An antibody Fv against a bacterial DPH-type MB domain-containing protein

Target sequence: MNIVYDSDLSDELKPSVEEVIKESITEPCSCGCDEIYVSIQDGNKIDVKCYDCGTSYFELEVEIEEEEIAT

Starting Fv: VH: QVQLVQSGAEVKETGESLNISCKVSGNSYRNLFISWVRQMPGNGLEWMGRIILGASIINYRPSFQGHVTISADKSTSTAYLQWRSLKASDTAMYYCARQIAKKKEDRFFLGGFDIWGQGTMVTVSS VL: EIVMTQSPLTLPVTPGAPASISCRSSQSLVRSSGNSYLDWYLQKPGQSPQLLIYLASDRASGVPDRFSGSGSGTDFTLKISRVEAEDVGVYYCMQAYSGYDFGQGTRLEIK

Predicted starting complex, target first:
């Protein structure tokens, strides 16, 4: 399985995103492609989809946890 | 805000089929990771499998693969746990539980089972 | 499959006293990201389980600060600084490294 990242996704996030994808997506797309495209939308939504047909595997809204901006 | 509401208790006989449900209310999330967890009478917790609700990607504990079917209906935000032929040993409490993806600083991870359904008691008489 | 071993299995505690529960995994739960994938859950009598701790030491929302988790690798500890009557129930550790495996549970009882 190969993962292609959008240019806007930070390099620091890639290892942990790869961990989640490899653990959760255990089979190729129904179109037969095993390449995955990862992009970030609106700064806080990660979209994970088939590289060839664009069918979404899942779309994750990142919840900010334990970050207290006001503290 | 988000709740997991499970279908009601079931009393069945061996050999019968069964489908129990877990409905997610509160639609702030597009894709949820829903797991099924079994608790046999007087025993601990046992993970059975997980589905990514919107994508229908399913991961089974190997001992449950082929014995139950996990599925989802995206349009109703409902996950299902199904048996084709119940055994007396299927008598247990069944929970559904969710995870969501989280980001903390520069780390991405799946959170714990932070919301659980109320449980569905299944009783199978032989 | 990762074997999760808890001790003690039954823990009688005087109200107001501290409590400590141990959990050991058959393999390391640390991934290359640095995360330790160990959760703690409490199941109160007649209730669904509830998340207390995730990533070994992070407290879930709404969990009192008398609960704390520590440890890494294969050895983990849940501590309750002052046990209250509402803390009665069965405590489970769970690995979230590869699939999910629960420990056998620790029944906390008021004595």
């Amino acid at each position: 399985m190969n993962i292609v990242y959008d240019s806007d996704l930070s390099d620091e996030l890639k290892p942990s995103v790869e961990e989640v994808i490899k653990e959760s997506i255990t089979e190729p797309c129904s179109c037969g492609c095993d390449e995955i495209y990862v992009s970030i939308q609106d700064g806080n939504k990660i979209d994970v989809k088939c590289y060839d047909c664009g069918t979404s595997y899942f779309e994750l809204e990142v919840e900010i946890e334990e970050e207290e901006i006001a503290t | 805000q988000v709740q997991l509401v499970q279908s009601g208790a079931e009393v069945k006989e061996t050999g019968e089929s069964l489908n129990i449900s877990c409905k997610v209310s509160g639609n702030s999330y597009r894709n949820l990771f829903i797991s099924w967890v079994r608790q046999m009478p007087g025993n601990g917790l046992e993970w059975m499998g997980r589905i990514i609700l919107g994508a229908s990607i399913i991961n089974y504990r190997p001992s449950f693969q082929g014995h139950v079917t996990i599925s989802a209906d995206k349009s109703t935000s409902t996950a299902y746990l199904q048996w084709r032929s119940l055994k007396a040993s299927d008598t247990a409490m069944y929970y559904c539980a969710r995870q969501i993806a989280k980001k903390k600083e520069d780390r991405f991870f799946l959170g714990g089972f932070d919301i659980w359904g109320q449980g569905t008691m299944v009783t199978v008489s032989s | 499959e990762i074997v999760m071993t808890q001790s003690p299995l039954t823990l009688p505690v005087t109200p107001g006293a501290p409590a400590s529960i141990s959990c050991r995994s058959s393999q390391s739960l640390v991934r290359s990201s640095g995360n330790s994938y160990l959760d703690w859950y409490l199941q109160k009598p007649g209730q669904s389980p509830q998340l207390l701790i995730y990533l070994a030491s992070d407290r879930a929302s709404g969990v009192p600060d008398r609960f704390s988790g520590s440890g890494s690798g294969t050895d983990f500890t849940l501590k309750i600084s002052r046990v209250e009557a509402e803390d009665v129930g069965v405590y489970y550790c769970m690995q979230a490294y590869s699939g999910y495996d629960f420990g056998q549970g620790t029944r906390l009882e008021i004595k």

The site on this DPH-type MB domain-containing protein combines a helical stretch, target E12 to S24, with strand residues I46 and Y57 to I64. It mixes nonpolar side chains with many glutamates. Residues are numbered sequentially along each chain, and the antibody's are marked heavy or light. All structures and changes in binding come from computation, with no measurement to confirm them. Each step alters the baseline, the best design so far.

Heavy L110D, in CDR-H3, is predicted to bind more weakly. The leucine rests against target V20, whereas the variant cannot be placed reliably. A carboxylate probably suits neither that nonpolar neighbor nor the acidic surface nearby.

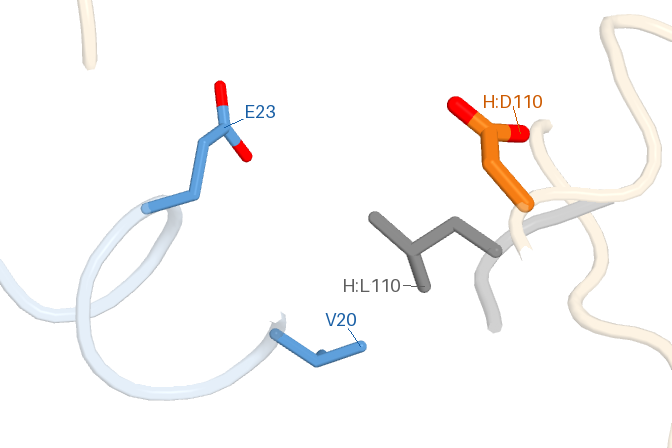
Heavy L110D is overlaid on the earlier design's pose near target V20 and E23, with the old side chain gray, the new one orange and target residues blue. In every panel, a dashed line is a polar contact in that particular model; the text goes by what most predictions agree on, which may be fewer bonds.

The calculation disfavors heavy R50S/I52V/R107H. In CDR-H2, heavy R50 hydrogen-bonds to the target E23 backbone and heavy I52 lies against target F58, while heavy R107 only grazes the helix. Shorter side chains may fall short of these partners, but the pose is uncertain and the three effects are inseparable.

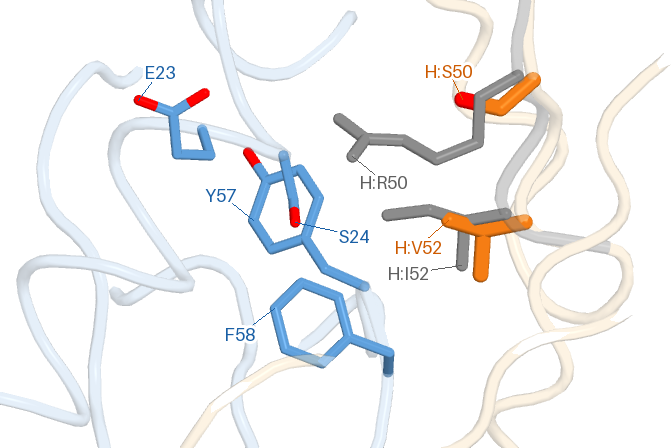
Heavy I52V and R50S are shown with target E23, S24, Y57 and F58.

With heavy F33S, predicted affinity falls. This CDR-H1 ring packs against target S24. No dependable pose emerges for serine, which presumably leaves much of the ring's space empty.

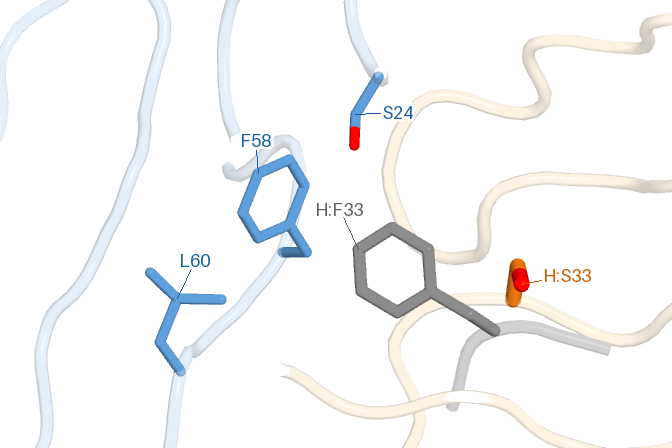
Heavy F33S is shown with target S24, F58 and L60.

Heavy A55Y/K103M with light G99I is predicted to bind more tightly and becomes the baseline. In CDR-H2, heavy A55 touches only target Y57; tyrosine also covers target F58 and E59 and hydrogen-bonds to the E59 backbone. Methionine at heavy 103 keeps the lysine's packing on target L13 and V62, without a charge, and extends backbone pairing from target E63 to E65. In CDR-L3, light I99 packs against target E23 and bonds to it through the backbone, where glycine scarcely reached. Heavy F33 meanwhile shifts to target L60. Any of the three substitutions could contribute.

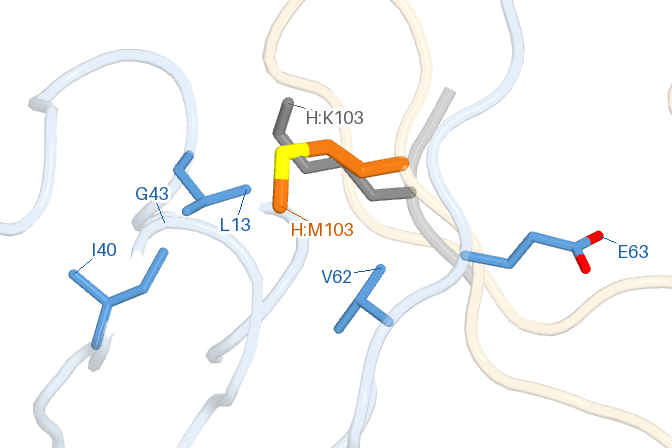
Heavy K103M is shown with target L13, I40, G43, V62 and E63.

Predicted affinity drops with heavy F33Y/R50N and light Y54F. In the baseline, heavy F33 meets target L60, heavy R50 forms a salt bridge with target E23 and a hydrogen bond with S24, and light Y54 hydrogen-bonds to target E65. The variant's geometry is unresolved, but it removes a charge and a hydroxyl from acidic partners and adds a hydroxyl near a leucine, all plausible costs.

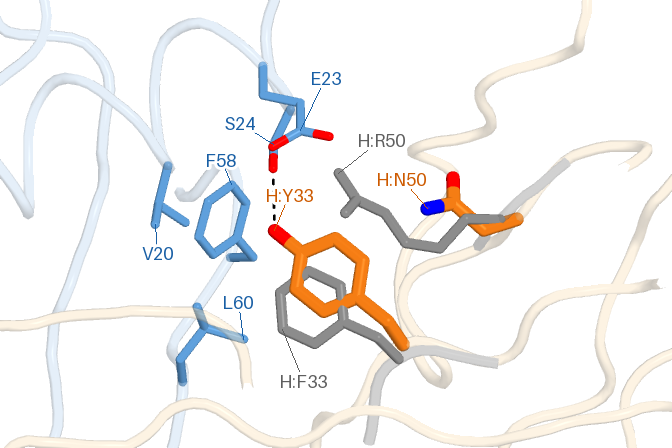
Heavy F33Y and R50N are shown with target V20, E23, S24, F58 and L60.

Heavy F108W/L110D with light R31H is strongly disfavored by the calculation. Heavy F108 occupies a largely nonpolar pocket lined by target S16, V17, V20, I46, L60 and V62, and light R31 lies against target E19. Tryptophan may crowd the pocket, but no trustworthy pose shows this, and heavy L110D is already unfavorable alone.

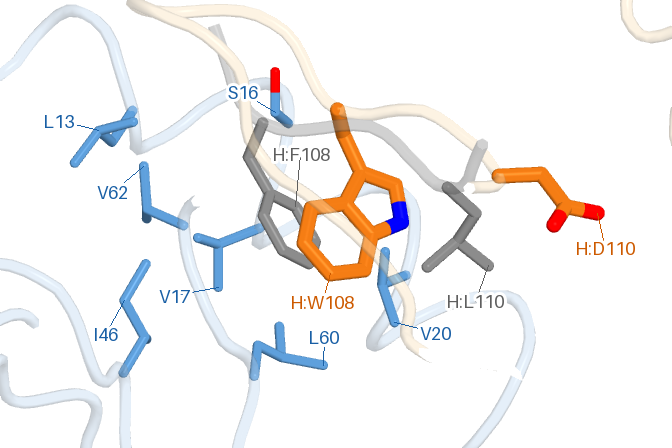
Heavy F108W and L110D are shown with target L13, S16, V17, V20, I46, L60 and V62.

Heavy L32G/Y55N/M103K is expected to bind more weakly. It removes the tyrosine ring from the target strand and returns a charge beside target L13 and V62. Heavy L32 has no steady contact, though glycine could loosen CDR-H1. With the pose in doubt, the cause remains open.

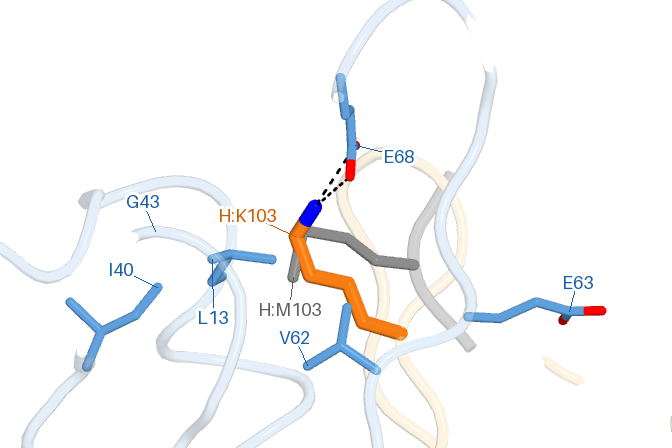
Heavy M103K is shown with target L13, I40, G43, V62, E63 and E68.

The calculation also disfavors heavy I100L, in CDR-H3. Both isomers pack against target E63, so the contacts do not explain the difference.

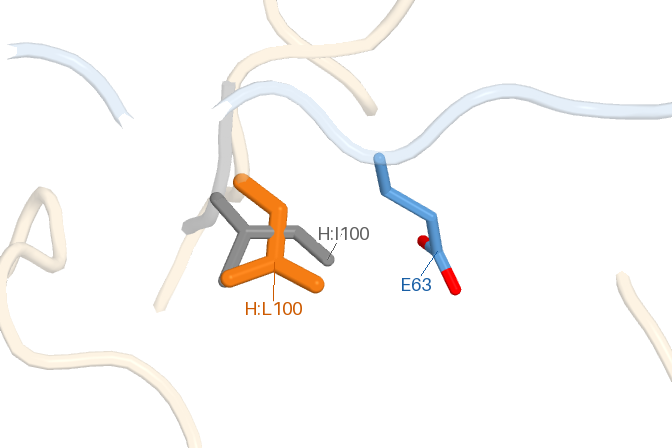
Heavy I100L is shown with target E63.

Light R31D lowers predicted affinity. The CDR-L1 arginine lies along target E19, whereas aspartate merely brushes target P15 and S16, and neighboring light S32 loses its backbone hydrogen bond to E19. Charge reversal beside a glutamate is the likely penalty.

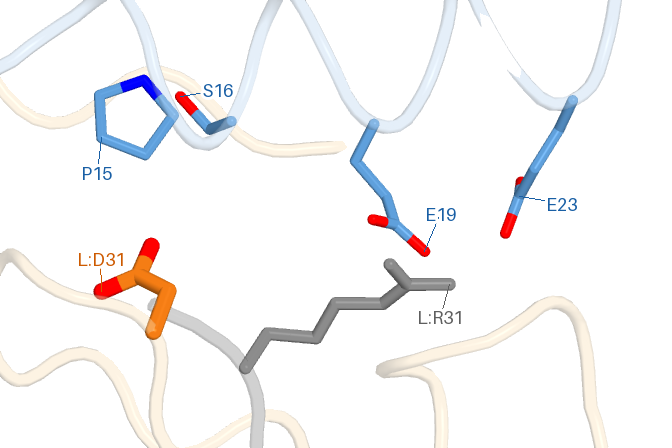
Light R31D is shown with target P15, S16, E19 and E23.

Light Y54Q is predicted to bind more weakly. This framework tyrosine both packs against target E65 and hydrogen-bonds to it, while glutamine hardly makes contact. Polarity alone apparently cannot replace a hydroxyl held out on a rigid ring.

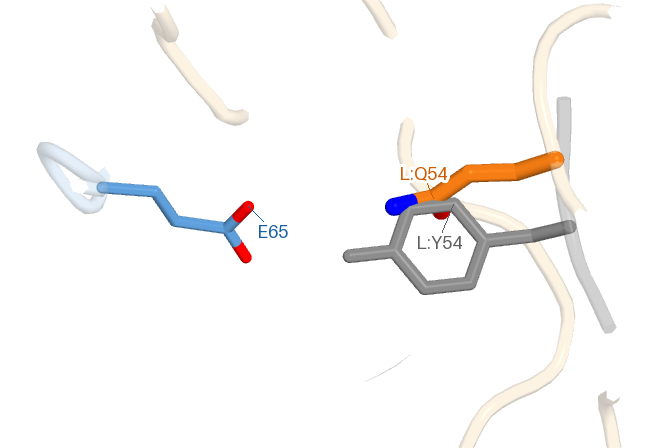
Light Y54Q is shown with target E65.

Predicted affinity falls sharply with heavy F108Y. The variant has no reliable pose, but its one added hydroxyl would face the pocket around target V17, I46 and L60. Burying it there probably sheds water without supplying a replacement partner.

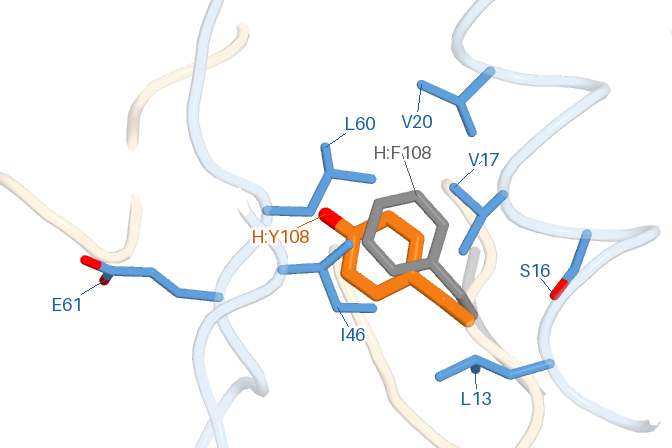
Heavy F108Y is shown with target L13, S16, V17, V20, I46, L60 and E61.

Heavy I57V is favored by the calculation and is carried forward. The valine retains isoleucine's contact with target S24 and adds target Y57, while heavy Y29 gains a hydrogen bond to target E63. The smaller side chain may let CDR-H2 settle more comfortably between helix and strand.

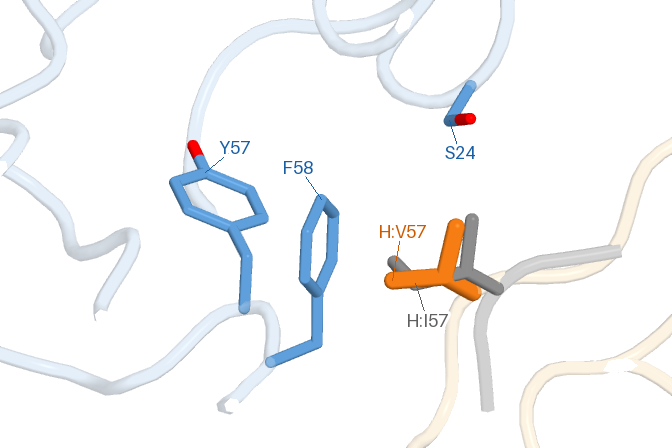
Heavy I57V is shown with target S24, Y57 and F58.

With heavy K102L, predicted affinity declines. The CDR-H3 lysine forms salt bridges with target E63 and E65. Leucine touches both glutamates but cannot pair with their charges, which suggests that electrostatics matters more here than contact alone.

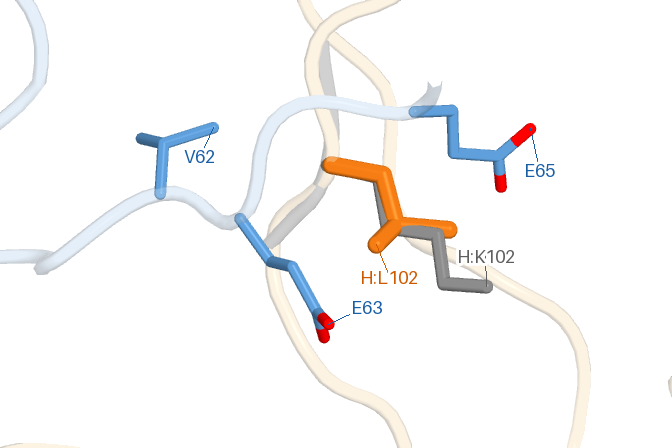
Heavy K102L is shown with target V62, E63 and E65.

Heavy D106N leaves predicted affinity essentially unchanged, and the baseline keeps aspartate. Asparagine replaces a like-charge approach to target E12 with hydrogen bonds to target S10 and E12. The chemistry looks better, but competition from water may cancel the benefit.

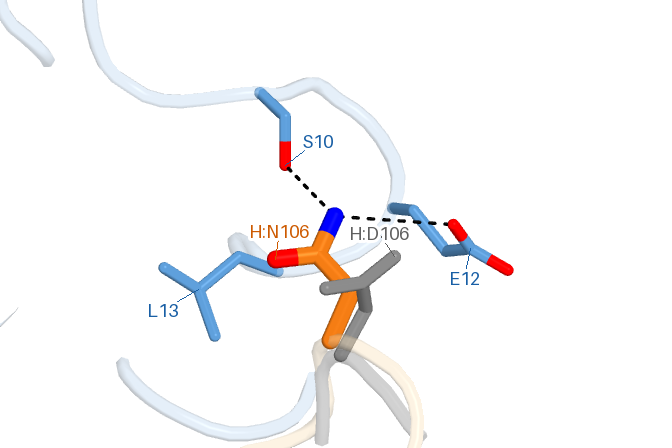
Heavy D106N is shown with target S10, E12 and L13.

Heavy F108Y, now on the baseline containing heavy V57, is again predicted to bind much more weakly. This time the ring is modelled in the pocket, keeping the backbone hydrogen bond to target S16 and most of the packing. Heavy Y29 and Y55 lose hydrogen bonds to the target strand. The hydroxyl may thus disturb the wider fit as well as being costly to bury.

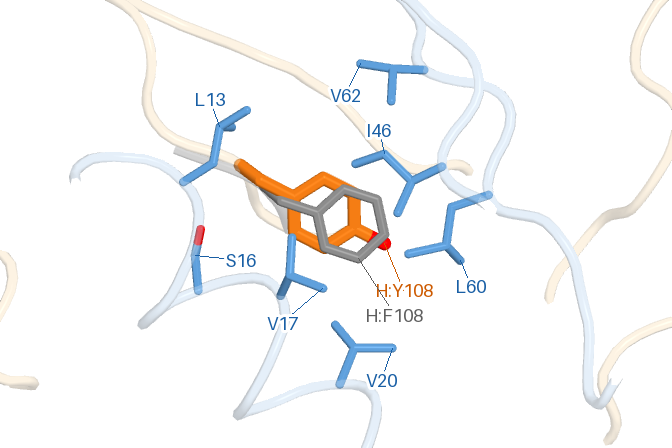
Heavy F108Y is shown with target L13, S16, V17, V20, I46, L60 and V62.

The calculation strongly disfavors heavy Y55N. Asparagine still touches target Y57 and F58 and bonds to the Y57 backbone, but gives up both packing and hydrogen bonding at target E59. Heavy N59 also loses its bonds to the target helix, and new light-chain bonds to target E19 do not compensate. Tested alone, the tyrosine appears important, probably for its reach along the strand.

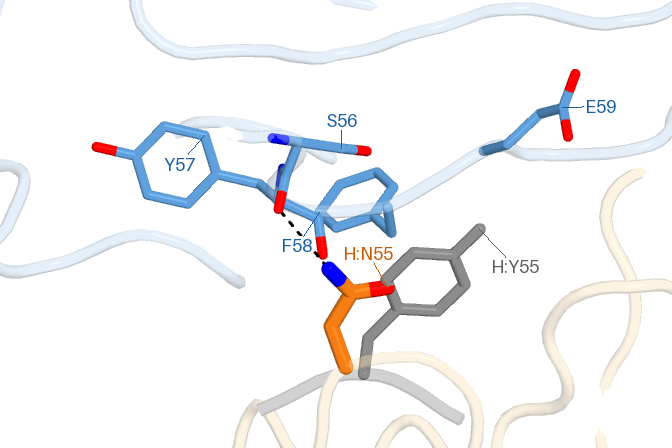
Heavy Y55N is shown with target S56, Y57, F58 and E59.

Predicted affinity rises with heavy F108L, which joins the baseline. Leucine keeps the backbone bond to target S16 and all the pocket contacts except target L60. Heavy R107 gains packing on target E12, while heavy L110 leaves target V20 and heavy K104 leaves target E65. Given the results with tyrosine, the pocket seems to prefer a compact, wholly nonpolar occupant, even at the price of some contact.

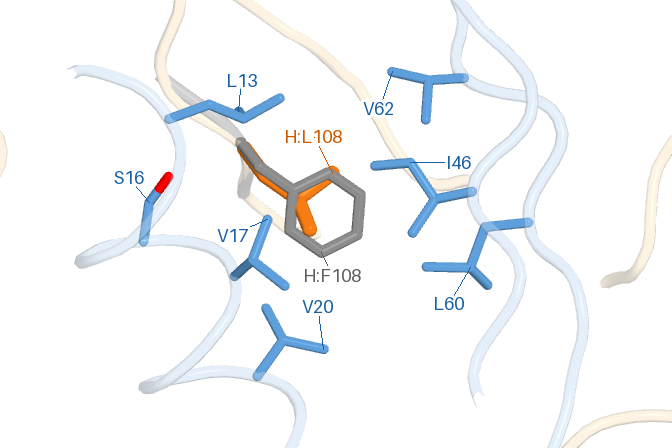
Heavy F108L is shown with target L13, S16, V17, V20, I46, L60 and V62.

Heavy F109W is predicted to bind more weakly. Phenylalanine only skims target E65, whereas tryptophan packs against it. However, heavy R107 loses its hold on target E12, and heavy L108 its packing on target S16. The larger ring may gain strand contact by drawing CDR-H3 away from the helix.

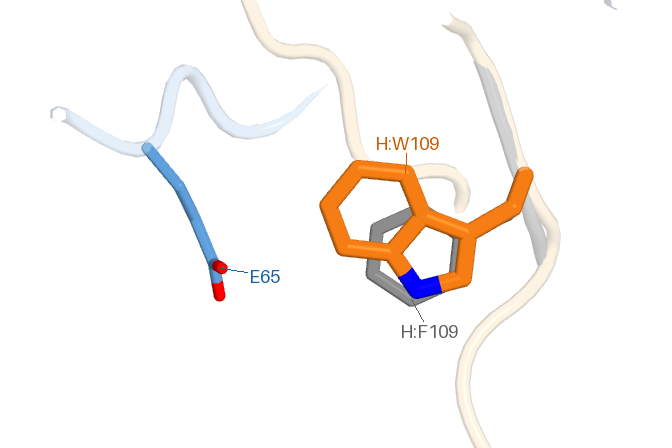
Heavy F109W is shown with target E65.

The best design overall carries heavy A55Y/I57V/K103M/F108L and light G99I. Its interface is modelled with confidence, and it is predicted to bind far more tightly than the starting Fv.

Final Fv: VH: QVQLVQSGAEVKETGESLNISCKVSGNSYRNLFISWVRQMPGNGLEWMGRIILGYSVINYRPSFQGHVTISADKSTSTAYLQWRSLKASDTAMYYCARQIAKMKEDRLFLGGFDIWGQGTMVTVSS VL: EIVMTQSPLTLPVTPGAPASISCRSSQSLVRSSGNSYLDWYLQKPGQSPQLLIYLASDRASGVPDRFSGSGSGTDFTLKISRVEAEDVGVYYCMQAYSIYDFGQGTRLEIK

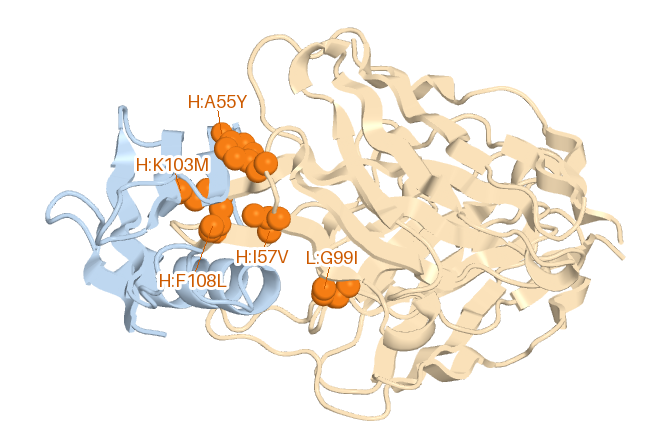
The final complex is shown with the target pale blue, the binder pale orange and the side chains that differ from the start as orange spheres.

The predictions favor a nonpolar core bordered by partners for the target's glutamates. Heavy 108 fills the pocket between helix and strands, best with leucine among the residues tried. Heavy 55 needs the reach of tyrosine along target Y57 to E59, supported by valine at heavy 57, phenylalanine at heavy 33 and isoleucine at heavy 100. Heavy M103, pairing with the strand backbone, and light I99, against target E23, are favored as part of a joint substitution.

Around this core, the calculation prefers lysine at heavy 102 and tyrosine at light 54 for target E65, and arginine at light 31 for target E19. Heavy R50 pairs with target E23, though it is never varied alone. The predictions advise against a hydroxyl at heavy 108, extra bulk at heavy 109, and aspartate at heavy 110 or light 31.